Student: What is the target, and where does the binder sit on it?

Tutor: It is 7-cyano-7-deazaguanine synthase from Euryarchaeota. A 64-residue minibinder lies against one of its strands and the neighboring helices and loops. Every structure and outcome here is a computed prediction, with no experiment behind it.

Student: The target sequence is: MKAVCLLSGGMDSSTLAYVAKDMGYHIHALHLNYGQRTEKKELQSATAIARSLSAEEFIPLDLGYFKAFGKSSLTDPAIDVDVFDENRPELPNTYVPFRNANLLSIATSFAESRDADAIFIGVQALDYSGYPDCRPAFIQAFQQVMDLGTADGTHIDLLTPFIGLTKTDILRKGLDLGVPYEHTWSCYQNEEKACGVCGSCHFRQKAFAELGLSDPIPYEE

The starting binder is: RPFFSKKQLERYKDYFKRHKDSMEKLYLFLAGSARIQAYFAENGLDDPRESARAFFERLLEEEV

Folding the sequences together gives this model.
């Protein structure tokens, strides 16, 4: 069995790749750089995780055209990254418009070219980010796009095992699987010491704290 | 047209044979599959977590 794993080098995608391997898939890792602030660190992290997994292949691709679109603090250095606020009623400025649809379209092309049986993407419906491209309805719709848009006889499962899980649930599973979290990177802002205040850092720190564990990556003081 | 391909059914059966003693692994597989969730909706299977074993047993009996 072959699977494409969208591997950002963050906590969730790295854990998901280990879960996919435990499910019996041979892993073809796809790293998609969309011009984000932390792109160099994310590539280093994804490379280390793919190596630790003994992935069959690891392909980094550059989707830098997202920078030209604007509207996100992740890709526009003139927009400061929001500090996490669970009471905020609107989308965080870290939302990259329609990002997961772009990633899944590329992953589908890659999966078909490799005769892969599945695509894994690390989305959570319980994430306070509120991103519309992480919702179960979006994922169900995208499976239909894949079924209609691939060659006859192609059957690629779109798999989102974490969609109903918390960050703590994911961390617990990854610890059981031996995920090397010291090689992962979740911060939206910084590449040497995690900022500790963006949405991604907030949820990561919360998960380690709930398990009574220290996060192995360095944080700003 | 069949809801699942022959290749998909063989993958699902193999997964169950390997993990039938772990409800967590069976649930994780079902909860993460948009295709299996669509099957549940079409066949009136309301709660995949409670129906996980029954679903895989139906696959082995070729009732899907």

How do they meet?

Tutor: Binder helix 1 faces target D117, H155 and D157, and reaches M23. Helix 2 covers target M23 and P161 and forms a backbone hydrogen bond with T160. Helix 3 meets target Q140, Q143, D147 and D157.

Student: What's the binding verdict on G32I?

Tutor: Unfavorable: weaker predicted binding. Binder G32, in helix 2, bonds backbone to backbone with target T160, whereas the isoleucine variant has no reliable placement. A side chain that branches so near the backbone may obstruct this close approach. The starting design stays.

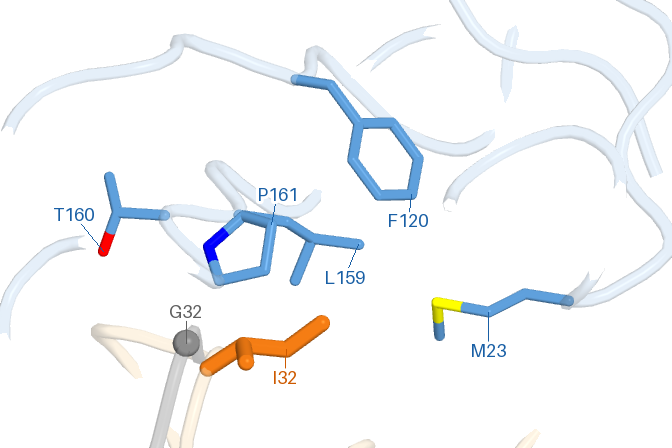
G32I near target M23, F120, L159, T160 and P161, with the old side chain gray, the new one orange and target residues blue. Only one of the repeated predictions is pictured each time, with dashes for its possible hydrogen bonds; the text counts only contacts that most of the models share.

Student: Does R18Q make this binder stickier to the target?

Tutor: No, it is predicted to be about equally sticky. Binder R18, in helix 1, hydrogen-bonds to the backbone of target M23, while glutamine makes no lasting contact. That bond seems dispensable, but the edit offers no gain and is dropped.

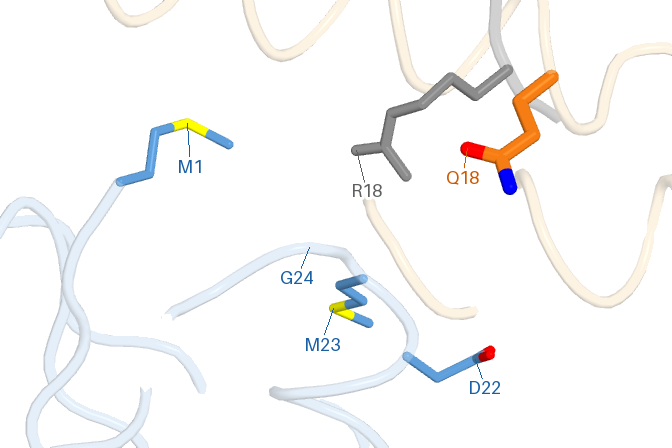
R18Q beside target M1, D22, M23 and G24.

Student: What happens to affinity when K7T and L28N are introduced?

Tutor: Predicted affinity falls. Binder K7, in helix 1, forms a salt bridge with target D117, and binder L28, in helix 2, rests against target M23, P161 and K173. The variant's position is uncertain. Losing either the charge or the hydrophobic cover could be responsible, and neither edit is kept.

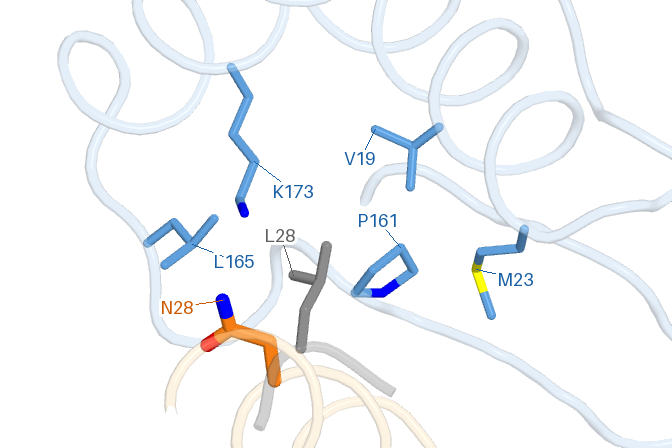
L28N among target V19, M23, P161, L165 and K173.

Student: What is the expected binding outcome of K7I, F29R and G32Y?

Tutor: Probably greatly diminished binding, so all are discarded. No dependable arrangement replaces the original contacts: binder K7 with target D117, F29 in helix 2 with target M23, and G32 with target T160. A lost salt bridge, a charge on a hydrophobic patch and a bulky ring in a tight space are all plausible causes.

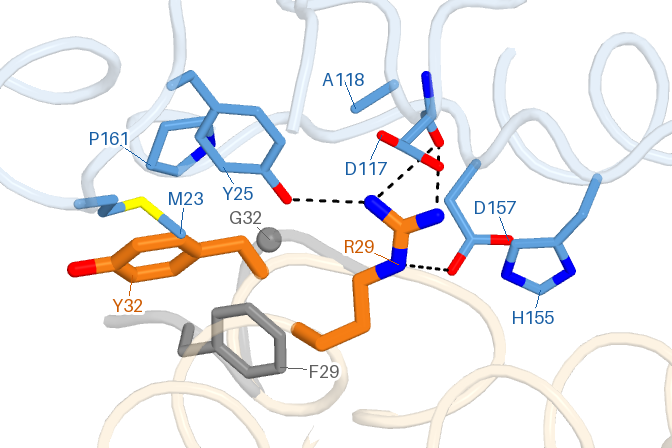
G32Y and F29R with target M23, Y25, D157 and P161.

Student: What's the verdict on D46E?

Tutor: Indifferent: no real change in predicted binding. Neither acid holds a contact with the target from this binder loop, so the extra length apparently matters little. D46 stays.

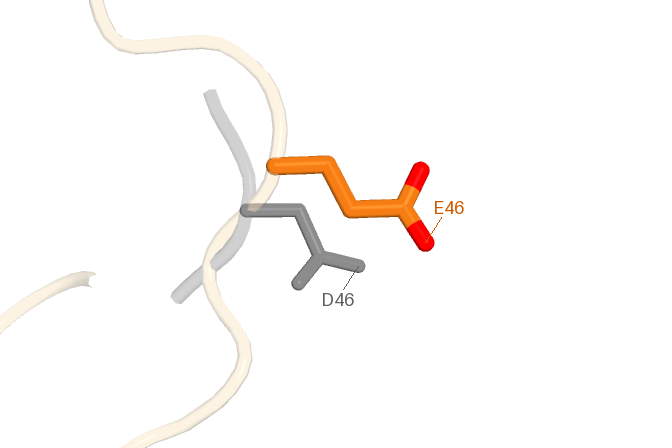
D46E, with no target residue close enough to draw.

Student: Do Y15F and H19Y make the binder stickier?

Tutor: Yes, stickier in the prediction, and this becomes the best design so far. Both sit in helix 1. F15 lies against target M23 as tyrosine does, suggesting the hydroxyl is unnecessary. Where binder H19 only grazes target D22, Y19 hydrogen-bonds to its backbone and leans on M23. Binder A34 also gains a backbone hydrogen bond to target Q140. Fuller cover of M23 may help, but neither edit can take the credit alone.

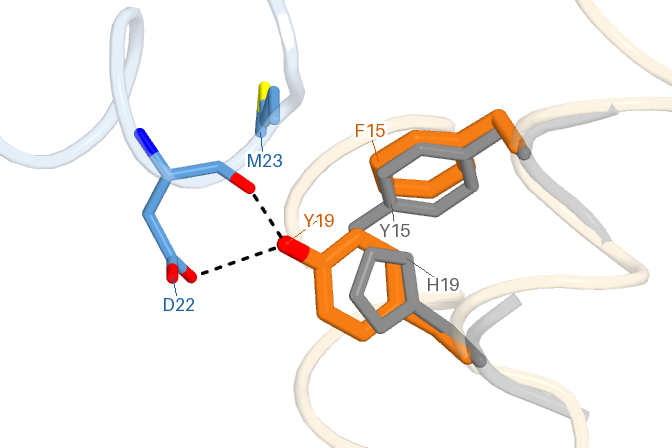
H19Y and Y15F beside target D22 and M23.

Student: What happens to affinity with P48T?

Tutor: Computed affinity rises, and T48 is carried forward. Neither proline nor threonine in this binder loop engages the target consistently, so the contacts don't explain the gain.

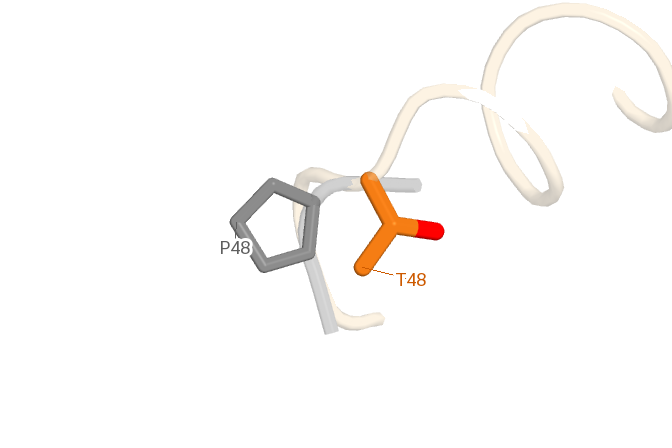
P48T, with no target residue within drawing range.

Student: What should I expect from F29L, G32S and L45I?

Tutor: Probably unchanged binding. Binder L29 keeps phenylalanine's contacts with target M23 and L159. S32 retains the bonds to target T160 and adds packing against L159 and P161, while loop position 45 stays out of the interface. Binder L28, however, loses target K173. Gains and losses may cancel, and the variant is set aside.

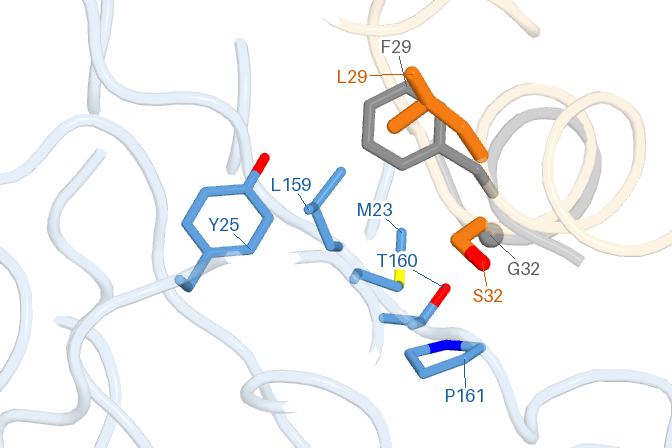
G32S and F29L near target M23, Y25, L159, T160 and P161.

Student: What's the binding verdict on S22D, G32S and E42D?

Tutor: Favorable: stronger modelled binding, and all three join the best design so far. Serine again fits against target L159 and P161 while preserving the T160 bonds. Binder positions 22, in a loop, and 42, in helix 3, have no stable target contact before or after. Binder K25 gains a hydrogen bond to the backbone of the target's D22. Which edit matters is unresolved.

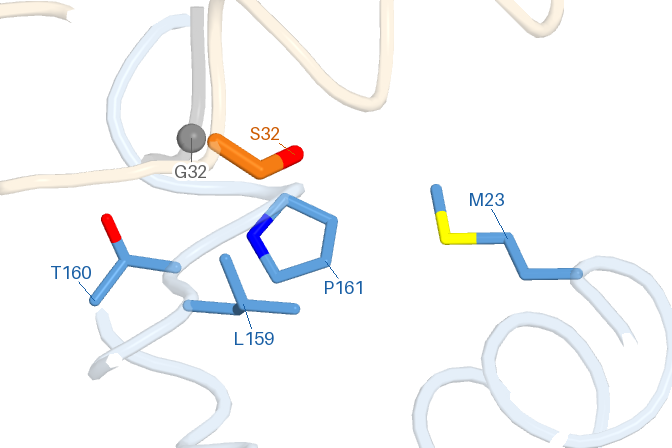
G32S beside target M23, L159, T160 and P161.

Student: Does P2K make it stickier?

Tutor: No, it should be about equally sticky. This loop position near the binder's N-terminus has no regular partner on the target as either proline or lysine, so the added charge seems to go unused. P2 remains.

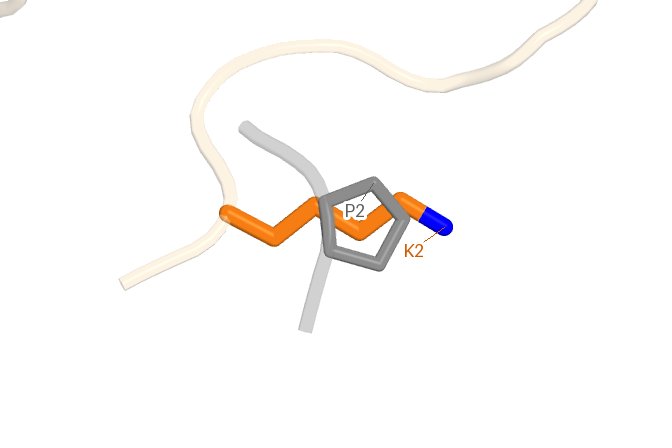
P2K, with no target residue near enough to show.

Student: How does affinity respond to F15Y, S32G and A34P?

Tutor: Predicted affinity falls sharply, so none is kept. Binder Y15 still meets target M23, and G32 keeps the T160 bonds but gives up serine's packing. In helix 3, A34 uses its backbone to bond with target Q140 and L158. Proline touches target I139, Q140 and Q143 but makes neither bond. Binder Y19 and K25 also lose bonds to the backbone of target G24 and D22, respectively. Proline lacks an amide hydrogen to donate, making it a reasonable suspect, though it isn't isolated.

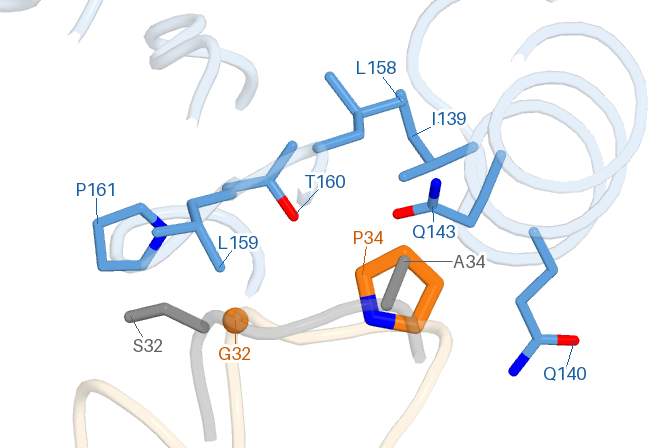
S32G and A34P with target I139, Q140, Q143, L158 and T160.

Student: What is the expected outcome of L28S?

Tutor: Probably much weaker binding, so leucine stays. Binder L28 spans target M23, P161 and K173, whereas serine merely brushes M23. Neighboring binder F29 loses its M23 contact too. As a lone edit, this is good evidence that a small polar side chain cannot replace leucine's hydrophobic bulk here.

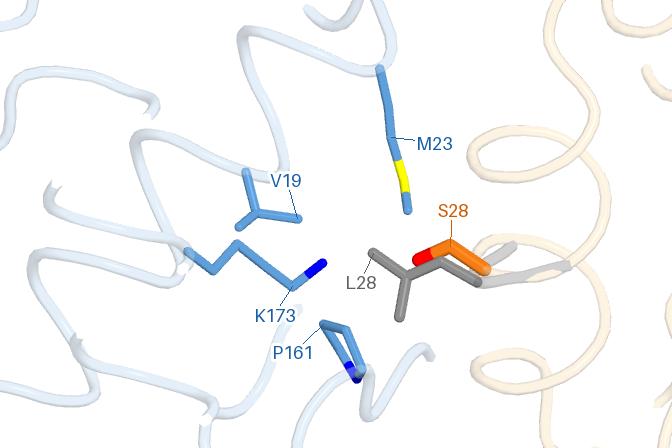
L28S among target V19, M23, P161 and K173.

Student: What's the verdict on S32M, R35Y and A38L?

Tutor: Strongly unfavorable: far weaker predicted binding, and all are dropped. Binder M32 additionally reaches target M23 and F120 but loses part of the bonding to T160. In helix 3, R35Y trades a salt bridge with target D147 for packing against Q143, and A38L shifts a glancing contact from target Q140 to Q144. The binder gains contacts with target M1 and G153, but its S5 loses target H155, and its Q8 and Y12 lose interactions with D157. Crowding or the missing charge may shift the whole binder.

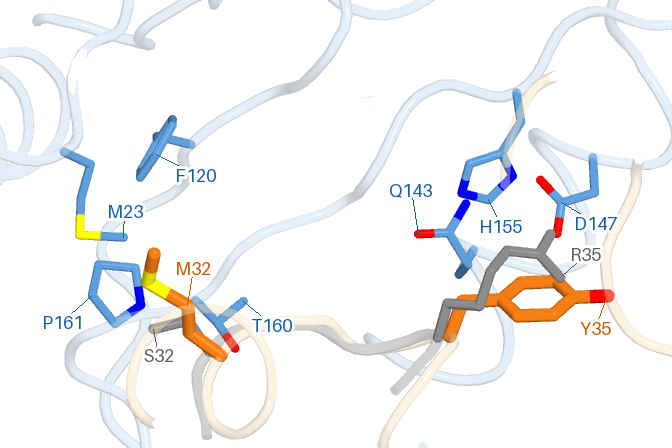
S32M and R35Y with target M23, F120, Q143, D147 and T160.

Student: Is the binder stickier with Y19L?

Tutor: No, it is predicted to be less sticky, and Y19 stays. The tyrosine now lies against target M23 and hydrogen-bonds to the backbone of M23 and G24. Leucine sustains none of this, and binder K25 loses its bond to the backbone of target D22. A purely hydrophobic side chain may suit this polar stretch of backbone poorly.

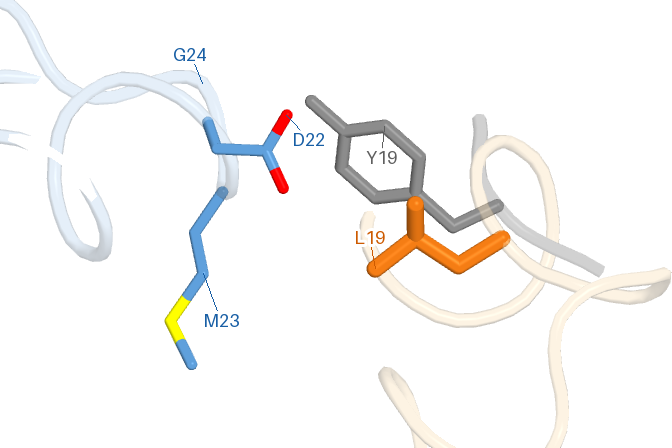
Y19L beside target D22, M23 and G24.

Student: What happens to affinity with S32G alone?

Tutor: Modelled affinity holds steady, and S32 is retained. Glycine gives up packing against target L159 and P161 but keeps the T160 bonds, so that packing appears to add little. This also suggests that position 32 alone explains neither the gain alongside S22D and E42D nor the drop alongside F15Y and A34P.

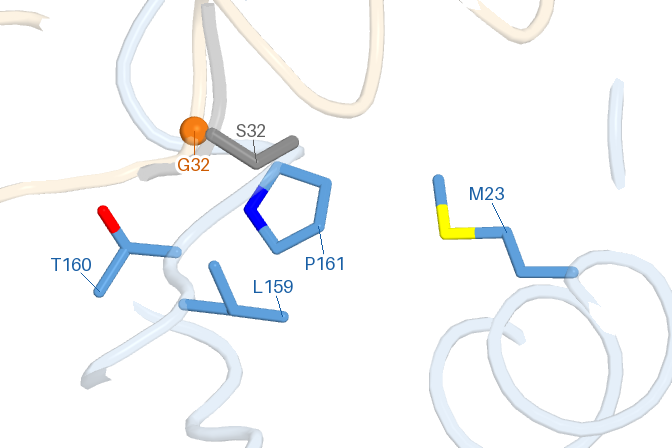
S32G near target M23, L159, T160 and P161.

Student: What is the expected binding outcome of Q8V?

Tutor: Probably improved binding, making this the best design so far. In helix 1, valine keeps glutamine's contact with target H155 but loses its hydrogen bond to D157. Meanwhile binder R11 settles against target D157, and binder K7 and R35 gain bonds to the backbone of target T154 and I156, respectively. The shorter side chain may let these residues approach more closely, repaying the lost bond.

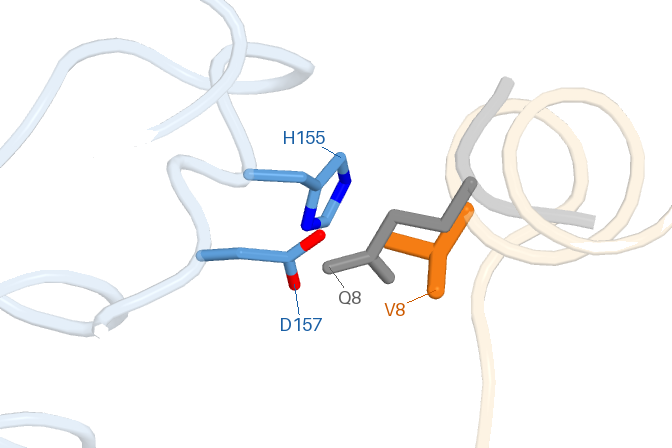
Q8V beside target H155 and D157.

Student: What's the verdict on Y19T?

Tutor: Indifferent: no real change in computed binding, so Y19 remains. Threonine loses tyrosine's contacts with target M23 and G24, while binder F29 picks up target Y25. Leucine loses the same contacts and fares worse, so that loss cannot be the whole explanation. Threonine's polarity, the new F29 contact or the presence of binder V8 might account for the difference.

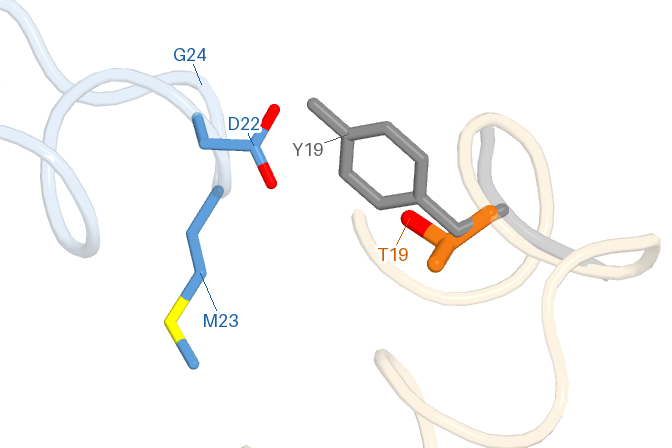
Y19T near target D22, M23 and G24.

Student: Do K25N and F29M make it stickier?

Tutor: No, far less sticky by prediction, and neither is adopted. Binder K25, in helix 2, lies along target D22 and M23, with a salt bridge and a backbone hydrogen bond to D22. The shorter, neutral asparagine hardly reaches either residue. Binder M29 still contacts target M23 and L159. Farther off, binder K7 loses its bonds to target G153 and T154, and R11 its packing against D157. The lost lysine looks the likelier cause, but methionine may contribute.

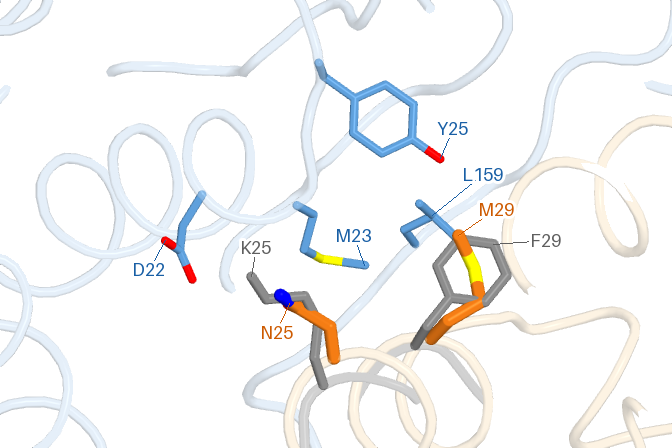
F29M and K25N with target D22, M23, Y25 and L159.

Student: Which design comes out best overall?

Tutor: The one carrying Q8V, Y15F, H19Y, S22D, G32S, E42D and P48T. It is predicted to bind far better than the start, with a confidently modelled interface.

Its sequence is: RPFFSKKVLERYKDFFKRYKDDMEKLYLFLASSARIQAYFADNGLDDTRESARAFFERLLEEEV

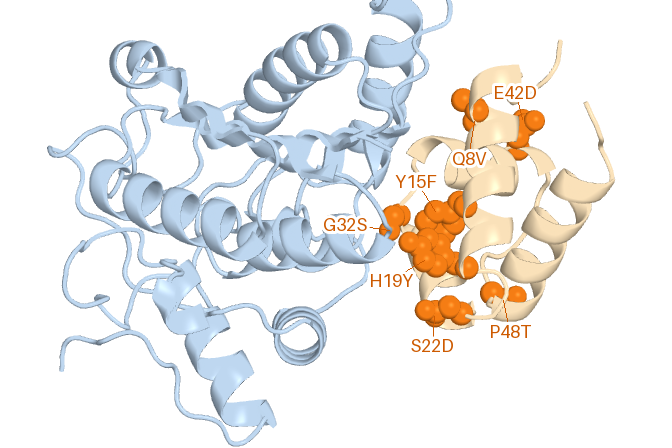
The whole final complex, with the target pale blue, the binder pale orange and side chains that differ from the start as orange spheres.

Student: So what does this target want from a binder?

Tutor: The predictions favor hydrophobic cover over target M23, L159 and P161, supplied by binder F15, L28 and F29, with the clearest evidence for L28. They also favor close backbone pairing: glycine or serine at binder position 32 against target T160, and alanine at 34 bonding to target L158 and Q140.

Around that core, they favor long, positive side chains facing the target's acids: binder K25 for target D22, R11 for D117 and D157, and R35 for D147 and D157, though no variant isolates these charges. Valine at binder position 8 suits target H155, and tyrosine or threonine serves at binder position 19.

They argue against serine at 28, isoleucine at 32 and leucine at 19. Less directly, because those edits come in groups, they discourage other bulky residues at 32, arginine at 29, proline at 34, and removing the positive charge at 25 or 35.